# An antibody Fv against a Micromonosporaceae carrier domain

The binder covered a largely helical surface of a carrier domain-containing protein from Micromonosporaceae. This surface ran from the N-terminus and a hydrophobic face of the first helix, across the end of a middle helix, to the acidic C-terminal stretch. All structures and changes in binding described here were computed, not measured.

Target sequence: MSDQVMALAVARVWREVLGMHHAGPHDGFFDLGGDSLVATKLVARLRKELGIQVSLLTIFENPTIAELVDELQVLDELESDAHA

Starting Fv: VH: EVKLHQSGAELVNPGASVKISCKAPGYGSTIRVAEWVKQRPGHGLEWIGEILAGSGISNYNEKFKDKATFTADTSSNTAYMQLSSLTSDDSAVYYCAKGSIRYWGQGTTVTVSS VL: DIELTQSPSSMYASLGERVTITCKASQDISTKLNWFQQKPGKSPKTLIYHASKLADGVPSRFSGSGSGQDYSLIISSLEFEDMGIYYCLQRKSSPRTFGGGTKLELK

A model of the two together, with the target as the first chain:
Amino acid sequence: MSDQVMALAVARVWREVLGMHHAGPHDGFFDLGGDSLVATKLVARLRKELGIQVSLLTIFENPTIAELVDELQVLDELESDAHA
Amino acid sequence: EVKLHQSGAELVNPGASVKISCKAPGYGSTIRVAEWVKQRPGHGLEWIGEILAGSGISNYNEKFKDKATFTADTSSNTAYMQLSSLTSDDSAVYYCAKGSIRYWGQGTTVTVSS
Amino acid sequence: DIELTQSPSSMYASLGERVTITCKASQDISTKLNWFQQKPGKSPKTLIYHASKLADGVPSRFSGSGSGQDYSLIISSLEFEDMGIYYCLQRKSSPRTFGGGTKLELK
Repeated sequence: MSDQVMALAVARVWREVLGMHHAGPHDGFFDLGGDSLVATKLVARLRKELGIQVSLLTIFENPTIAELVDELQVLDELESDAHA
Repeated sequence: EVKLHQSGAELVNPGASVKISCKAPGYGSTIRVAEWVKQRPGHGLEWIGEILAGSGISNYNEKFKDKATFTADTSSNTAYMQLSSLTSDDSAVYYCAKGSIRYWGQGTTVTVSS
Repeated sequence: DIELTQSPSSMYASLGERVTITCKASQDISTKLNWFQQKPGKSPKTLIYHASKLADGVPSRFSGSGSGQDYSLIISSLEFEDMGIYYCLQRKSSPRTFGGGTKLELK
């Protein structure tokens, strides 16, 4: 998917699960009150809406919207190959 | 081999609308992101846009934003493109594609009568 | 928008000849380039994706190379069934854009 679609989809879900409508692309998920339970919800929503095999480790290693979008673009390429 | 199946050819009057369907057949084949492409006779290929089926988030080529509307039905594994306010310039073959434009449908010919 | 310039726009080649078709992008596309073949009355068929990866069921005489702005499709030994029009596509940026095509005909 294009970078624009990925960024919009990730940012919307990320902000919704935290309840943070104004969080910027470099704000930390865990700095804004995210925890392991909220991260599990984020993973479930991203898997459903993106069709990508996102893990909790993905969130812990990429705790901002910008970092997460960059990592999910990599996984998007892999998912396209696997589901061919 | 993954194959996308598109709805049949359309012959329509100017000012009408058409809705083209694109379905991934079979077990294990999923439309995650659908992309749409226009080809006119003697012209190249033009990207119309894309839809993320699981969210409905769409991204349109600016050239087509007032012409095309994308929808998807994940339960039927089907993507749709509606073309509105048809003119002779809209007469073309329309393709759906998936997998970052790796797998193509067979095409749907739309002919707008003059 | 990223422009893709294909060269040549058309060509004649003999059976068994090595054919090279180029696609130049107006900016870096980071190997996010696909190659397609289209025969008359048919939908496009993907030959190469991610600049160099051969699609399933495509003969090994097809290969792709390149990086940055400069990409090539290579047919090592031309076969009769290779006639048609070849297109490149960039998938780096929106809108996604196609090259103008290269028509390949037998001498």

Binder residues carry H: or L: for the heavy or light chain and are numbered sequentially along each; target residues have no prefix.

In the starting model, CDR-H2 covered the first helix with H:Leu52 and H:Ile57, while H:Glu50 and H:Asn59 hydrogen-bonded to Ser2. From CDR-H1, H:Arg32 linked the Leu50 backbone to Asp76 and Ser80. Other basic side chains met Glu77 and Asp81.

## CDR-H2 and the first and middle helices

In trial 1, H:L52V/L:S94Y seemed to hurt predicted binding badly. H:Leu52 had nestled among Met1, Val5 and Leu50, and L:Ser94 in CDR-L3 had hydrogen-bonded to Gln4. The variant could not be placed reliably. Valine may have been too short, or tyrosine too bulky.

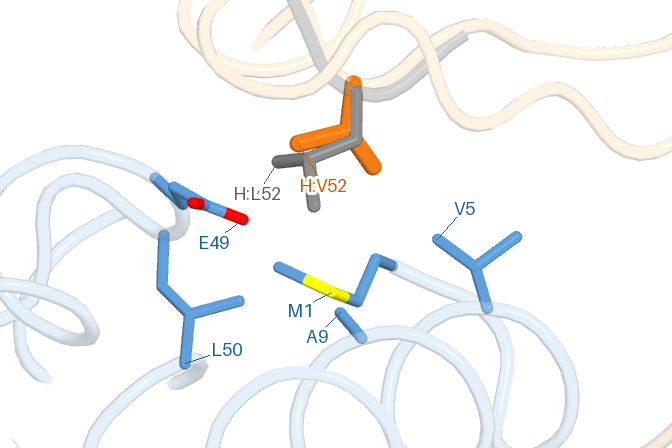
H:L52V overlaid on the earlier pose near Met1, Val5 and Leu50, with the old side chain gray, the new one orange and target residues blue. Each close-up shows one of several predicted models, with close polar atoms joined by dashes; the text goes by what most predictions agree on, which may be fewer bonds.

Applied to the starting design in trial 2, H:G54A/H:Y103V favored predicted binding and became the incumbent. H:Gly54 had only grazed Lys48 and Glu49, whereas alanine rested against Glu49. In CDR-H3, valine gave up the tyrosine's contact with Ala84. Elsewhere, H:Arg32 reached Glu79 and H:Asn59 left Val5. The added methyl plausibly helped, though neither mutation was tested alone.

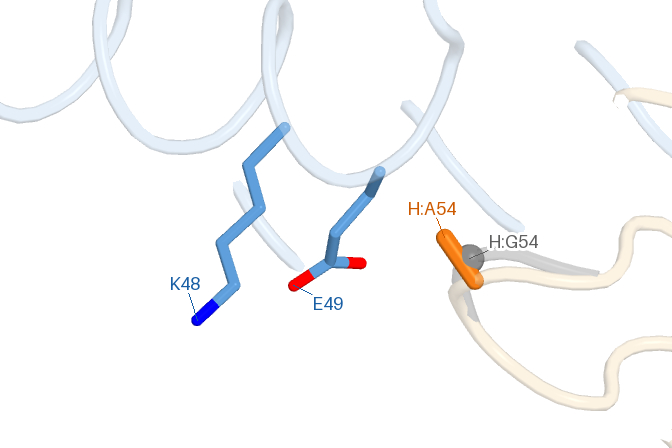
H:G54A beside Lys48 and Glu49.

The trial 3 variant, H:L52A/H:I57S/H:V103P/L:S94Y, was predicted to bind far worse. H:Leu52 and H:Ile57 had together covered Met1, Val5, Leu8, Ala9, Arg12 and Leu50, while the other two positions contributed little contact. No dependable pose emerged, perhaps because alanine and serine left that hydrophobic face uncovered.

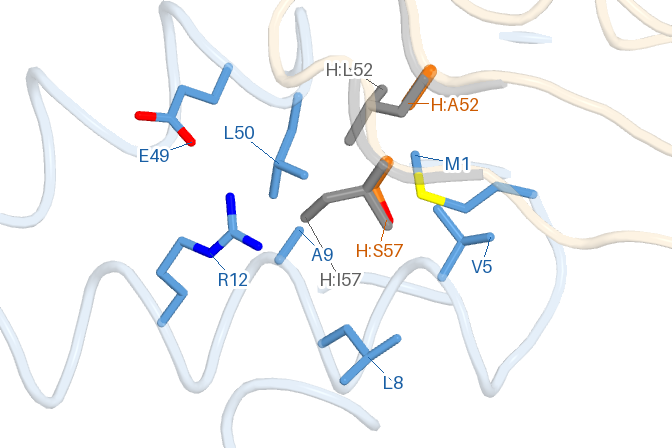
H:I57S and H:L52A overlaid on the earlier pose near Met1, Val5, Leu8 and Leu50.

## The CDR3 loops and the acidic stretch

In trial 4, the computed outcome of H:G99D/L:R91I against the incumbent was negative. Isoleucine removed the salt bridge from L:Arg91 to Glu77. H:Gly99 had skimmed Ser80, but aspartate found no stable partner, and H:Arg102 lost its hydrogen bond to the Ser80 backbone. Both mutations made the binder less positive opposite an acidic surface, a possible cause.

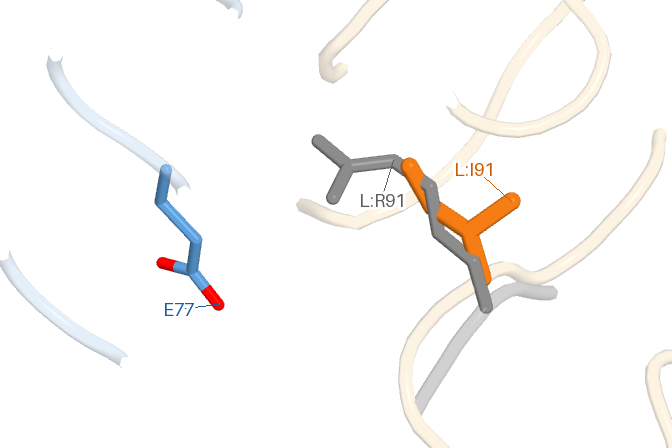
L:R91I opposite Glu77.

H:G99D/L:R91N, in trial 5, also appeared to weaken modelled binding. Neither new residue held the target, and although L:Lys32 picked up a salt bridge to Glu77, H:Arg32 slipped off Glu79 and H:Arg102 lost its packing against Asp81. Polar and hydrophobic replacements for L:Arg91 had now both lost, casting suspicion on the shared aspartate without isolating it.

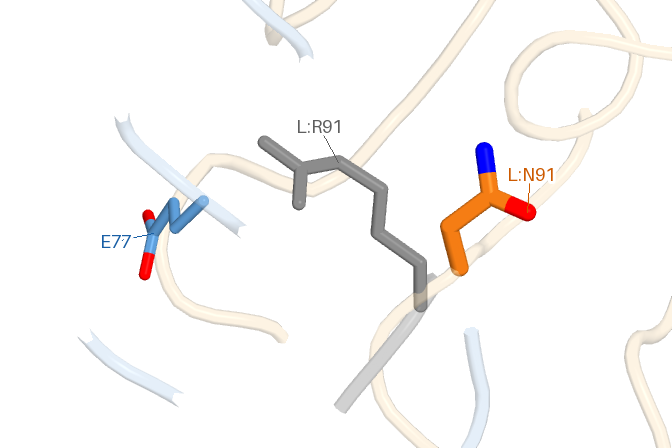
L:R91N opposite Glu77.

In trial 6, H:S29W/H:I57V/H:S100N/H:V103I improved predicted binding and was carried forward. H:Asn100 hydrogen-bonded to the Met1 backbone, where serine had merely brushed Ser80. H:Val57 kept Val5, Leu8 and Ala9 but released Arg12, H:Trp29 in CDR-H1 just reached Ala84, and H:Ile103 stayed clear. L:Lys32 gained a salt bridge to Glu77 as H:Arg102 lost its own to Asp81. The credit could not be divided among the mutations.

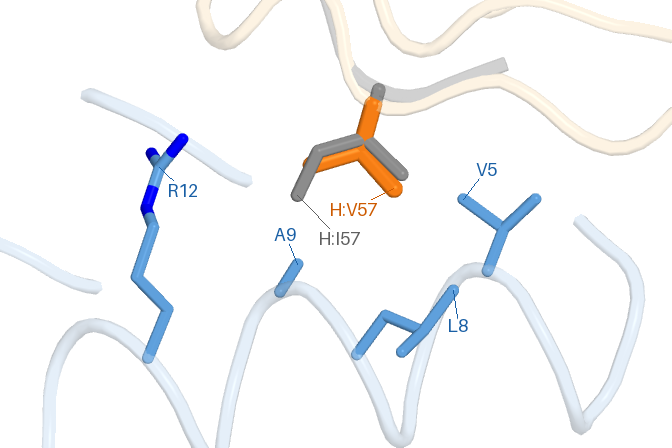
H:I57V against Val5, Leu8, Ala9 and Arg12.

The L:K32S/L:R96G variant of trial 7 was expected to bind much more weakly. Serine in CDR-L1 lost the bridge to Glu77, and glycine in CDR-L3 lost a glancing contact with Met1 and Ser2. Despite new heavy-chain bonds to the His83 and Ala84 backbone, H:Arg32 lost hydrogen bonds to Asp76 and Ser80, suggesting that the disturbance spread across the interface.

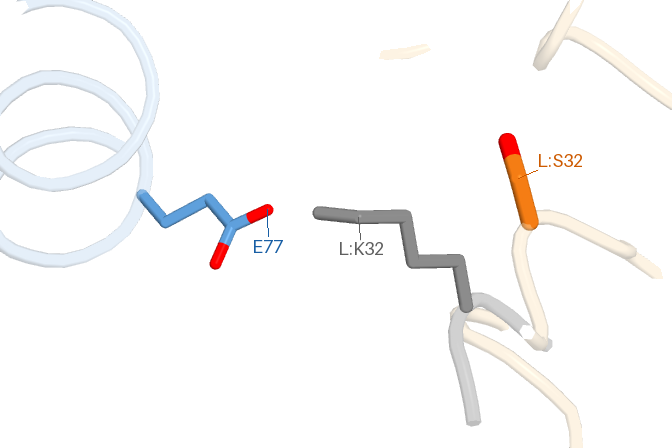
L:K32S beside Glu77.

For H:R102V/L:Y49V in trial 8, the computed outcome was strongly negative. H:Arg102 had donated hydrogen bonds to the backbone of Ser80 and Ala82, and both it and the framework residue L:Tyr49 had leaned on Asp81. The valines, whose side chains cannot donate such bonds, touched Ala84 instead. H:Arg32 loosened again, and new polar contacts to Ser80 and Asp81 apparently did not compensate.

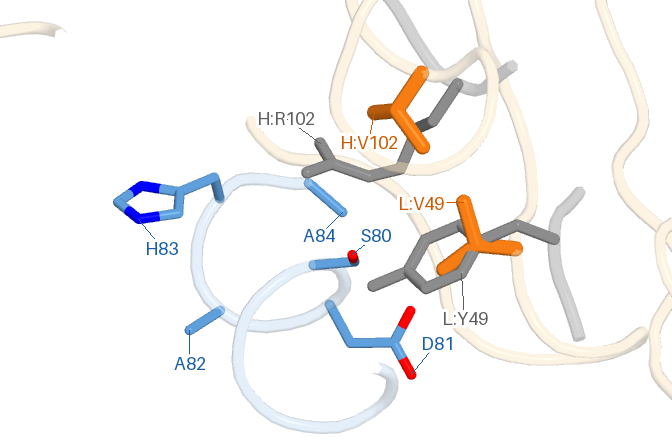
H:R102V and L:Y49V along Ser80 to Ala84.

## The two flanks, around Val5 and Glu77

In trial 9, H:L52R/L:Y49L seemed very damaging to predicted binding. The mutations put a charge where leucine had met Val5 and Leu50, and removed the ring lying against Asp81. The model gave no trustworthy placement; the cost of burying arginine among hydrophobic groups was one likely reason.

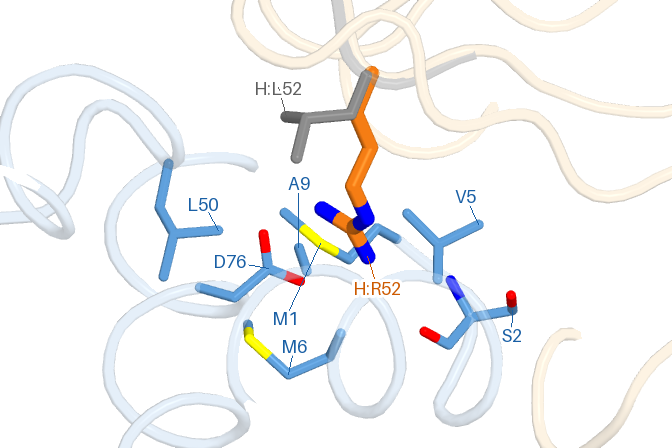
H:L52R overlaid on the earlier pose near Met1, Val5 and Leu50.

Applied to the incumbent in trial 10, H:S58V/L:R91H favored modelled binding and was kept. H:Val58, like the serine, hardly touched Val5. Histidine reduced the Glu77 salt bridge to a faint contact, so that bridge was evidently dispensable here. L:His50 settled against Glu77, H:Leu52 regained Met1 and the H:Ser55 backbone bonded to Arg12, while H:Asn100 lost its bond to Met1. The benefit may therefore have been indirect.

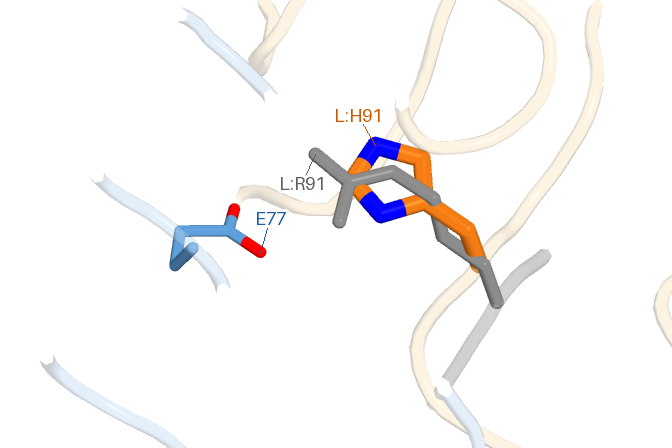
L:R91H opposite Glu77.

The trial 11 variant, L:H50Y/L:S94R, was predicted to bind far worse. L:His50 in CDR-L2 had lain against Glu77 and hydrogen-bonded to it, while L:Ser94 had grazed Ser2. Either larger residue might have crowded the interface, but without a reliable pose the cause stayed open.

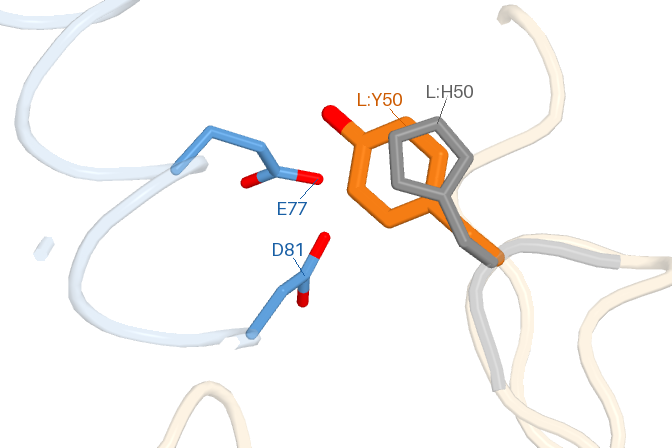
L:H50Y overlaid on the earlier pose near Glu77 and Asp81.

## The C-terminal tail

In trial 12, H:R102Y/L:Y49L was computed to be sharply unfavorable. Tyrosine traded the arginine's bonds to the Ser80 and Ala82 backbone for a slight touch on His83, and leucine lost Asp81. H:Arg32 also surrendered Glu79 and its bond to the Asp76 backbone, consistent with a poorly held tail.

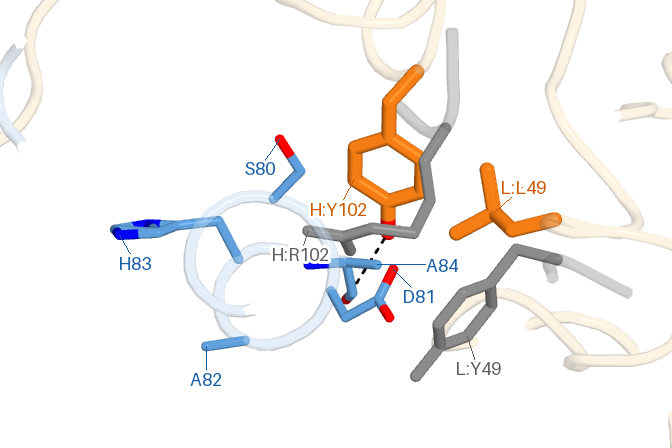
H:R102Y and L:Y49L along Ser80 to Ala84.

H:G99N/H:R102T, in trial 13, seemed to hurt predicted binding. Asparagine made real contact with Ser80, including a bond to its backbone, but threonine kept none of the arginine's interactions. With L:Tyr49 intact this time, the result suggested that the long arginine mattered in itself, although a cost of replacing glycine remained possible.

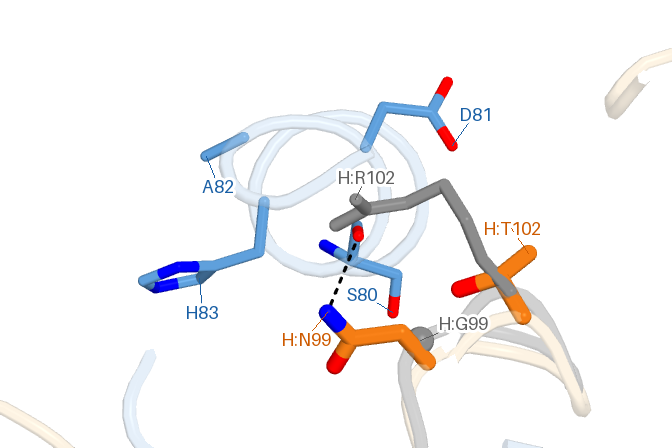
H:R102T and H:G99N near Ser80 to His83.

Applied in trial 14, H:G99Y/L:Y49F strongly disfavored modelled binding. H:Tyr99 lay against Ser80 and His83, and L:Phe49 kept Asp81 while adding Ala84. Yet H:Trp29 lost Ala84, and H:Arg32 lost Glu79 and its bond to the Asp76 backbone. A ring in place of glycine may have pushed the tail away from better partners.

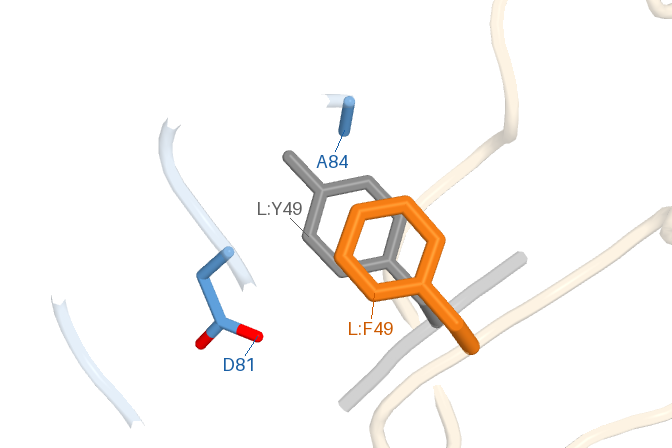
L:Y49F beside Asp81 and Ala84.

## The helices beneath CDR-H2 and CDR-H1

The trial 15 variant, H:V57F/H:V58T/H:R102Y/L:R96K, was expected to bind far less well. It had no credible pose. Phenylalanine may have overfilled the valine's place on Val5, Leu8 and Ala9, while tyrosine again replaced the arginine that held the tail. H:Val58 and L:Arg96 had made only marginal contacts.

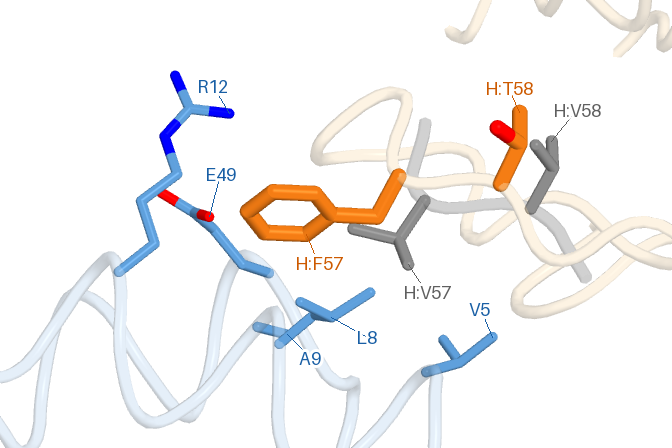
H:V57F and H:V58T near Val5, Leu8, Ala9 and Arg12.

In trial 16, the computed outcome of H:S55Y/L:H91R was heavily negative. Serine had met Arg12 and Glu49; tyrosine also covered Ala9 and Val13 and hydrogen-bonded to Glu49, while arginine restored the Glu77 bridge. But the binder shifted, and H:Arg32 lost its Asp76 salt bridge and its bonds to the Leu50 and Asp76 backbone. Those losses probably outweighed the local gains.

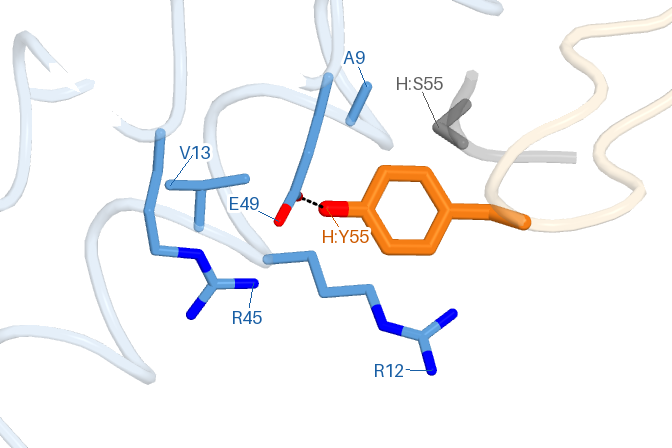
H:S55Y among Ala9, Arg12, Val13 and Glu49.

H:S55T/H:V57E/L:K32L/L:R96K, in trial 17, appeared to harm predicted binding severely. The complex could not be modelled with confidence. Glutamate put a charge against the hydrophobic Val5, Leu8 and Ala9, making it the likeliest culprit, though branched threonine might have disturbed the fit at Arg12 and Glu49. Both light-chain positions had only skimmed the target.

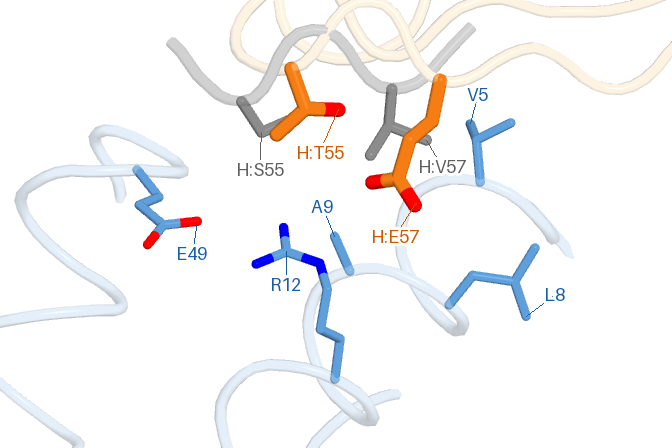
H:V57E and H:S55T near Val5, Leu8, Ala9, Arg12 and Glu49.

Applied to the incumbent in trial 18, H:R32Y/L:Y49N greatly weakened predicted binding. H:Arg32 had tied Leu50 and Gly51 to Asp76, Glu79 and Ser80, and L:Tyr49 had supported Asp81. No convincing pose remained, presumably in part because tyrosine lacks the charge and multiple donors of a guanidinium group.

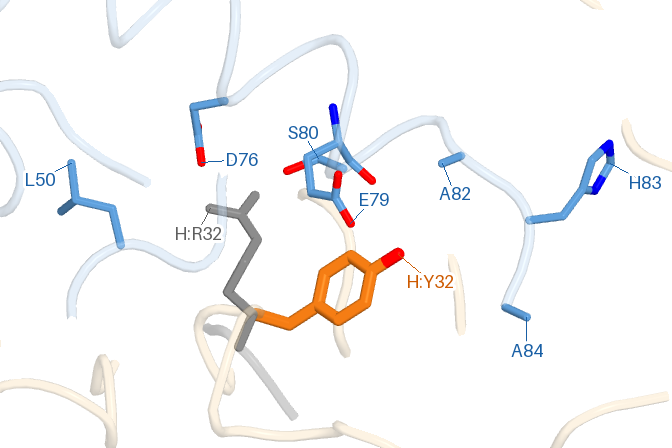
H:R32Y overlaid on the earlier pose near Leu50, Asp76, Glu79 and Ser80.

## The whole interface

The best design came from trial 10 and was predicted to bind far better than the start. It carried H:S29W/H:G54A/H:I57V/H:S58V/H:S100N/H:Y103I/L:R91H.

Final Fv: VH: EVKLHQSGAELVNPGASVKISCKAPGYGWTIRVAEWVKQRPGHGLEWIGEILAASGVVNYNEKFKDKATFTADTSSNTAYMQLSSLTSDDSAVYYCAKGNIRIWGQGTTVTVSS VL: DIELTQSPSSMYASLGERVTITCKASQDISTKLNWFQQKPGKSPKTLIYHASKLADGVPSRFSGSGSGQDYSLIISSLEFEDMGIYYCLQHKSSPRTFGGGTKLELK

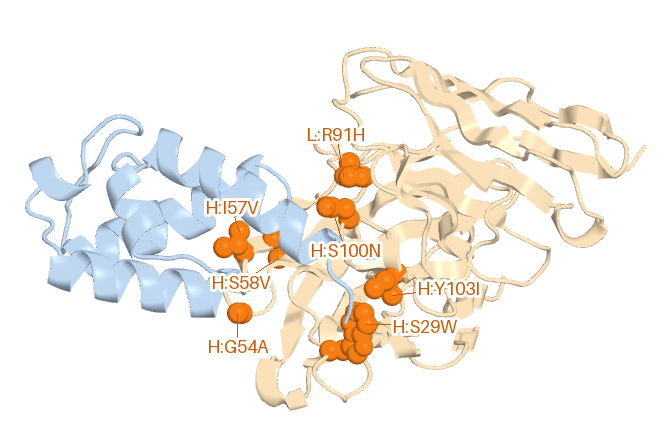
The final complex, with the target pale blue, the binder pale orange and side chains that differ from the start as orange spheres.

Every trial combined mutations, so preferences at single positions remain inferences. On the first helix, the predictions favored medium-sized aliphatic residues: H:Leu52 among Met1, Val5 and Leu50, and H:Val57 over Val5, Leu8 and Ala9. Small H:Ala54 and H:Ser55 bordered them at Glu49, with polar H:Glu50 and H:Asn59 holding Ser2.

On the acidic side, they favored long, positive hydrogen-bond donors: H:Arg32 at Asp76 and the Leu50 backbone, and H:Arg102 at the tail backbone, supported by L:Tyr49 on Asp81 and L:His50 on Glu77.

They disfavored variants that shortened H:Leu52, put charge on the hydrophobic face, added aromatic bulk at H:Ser55 or H:Val57, or replaced H:Gly99, L:Ser94 or L:Arg96. New contacts never paid off when they came at the expense of those made by H:Arg32.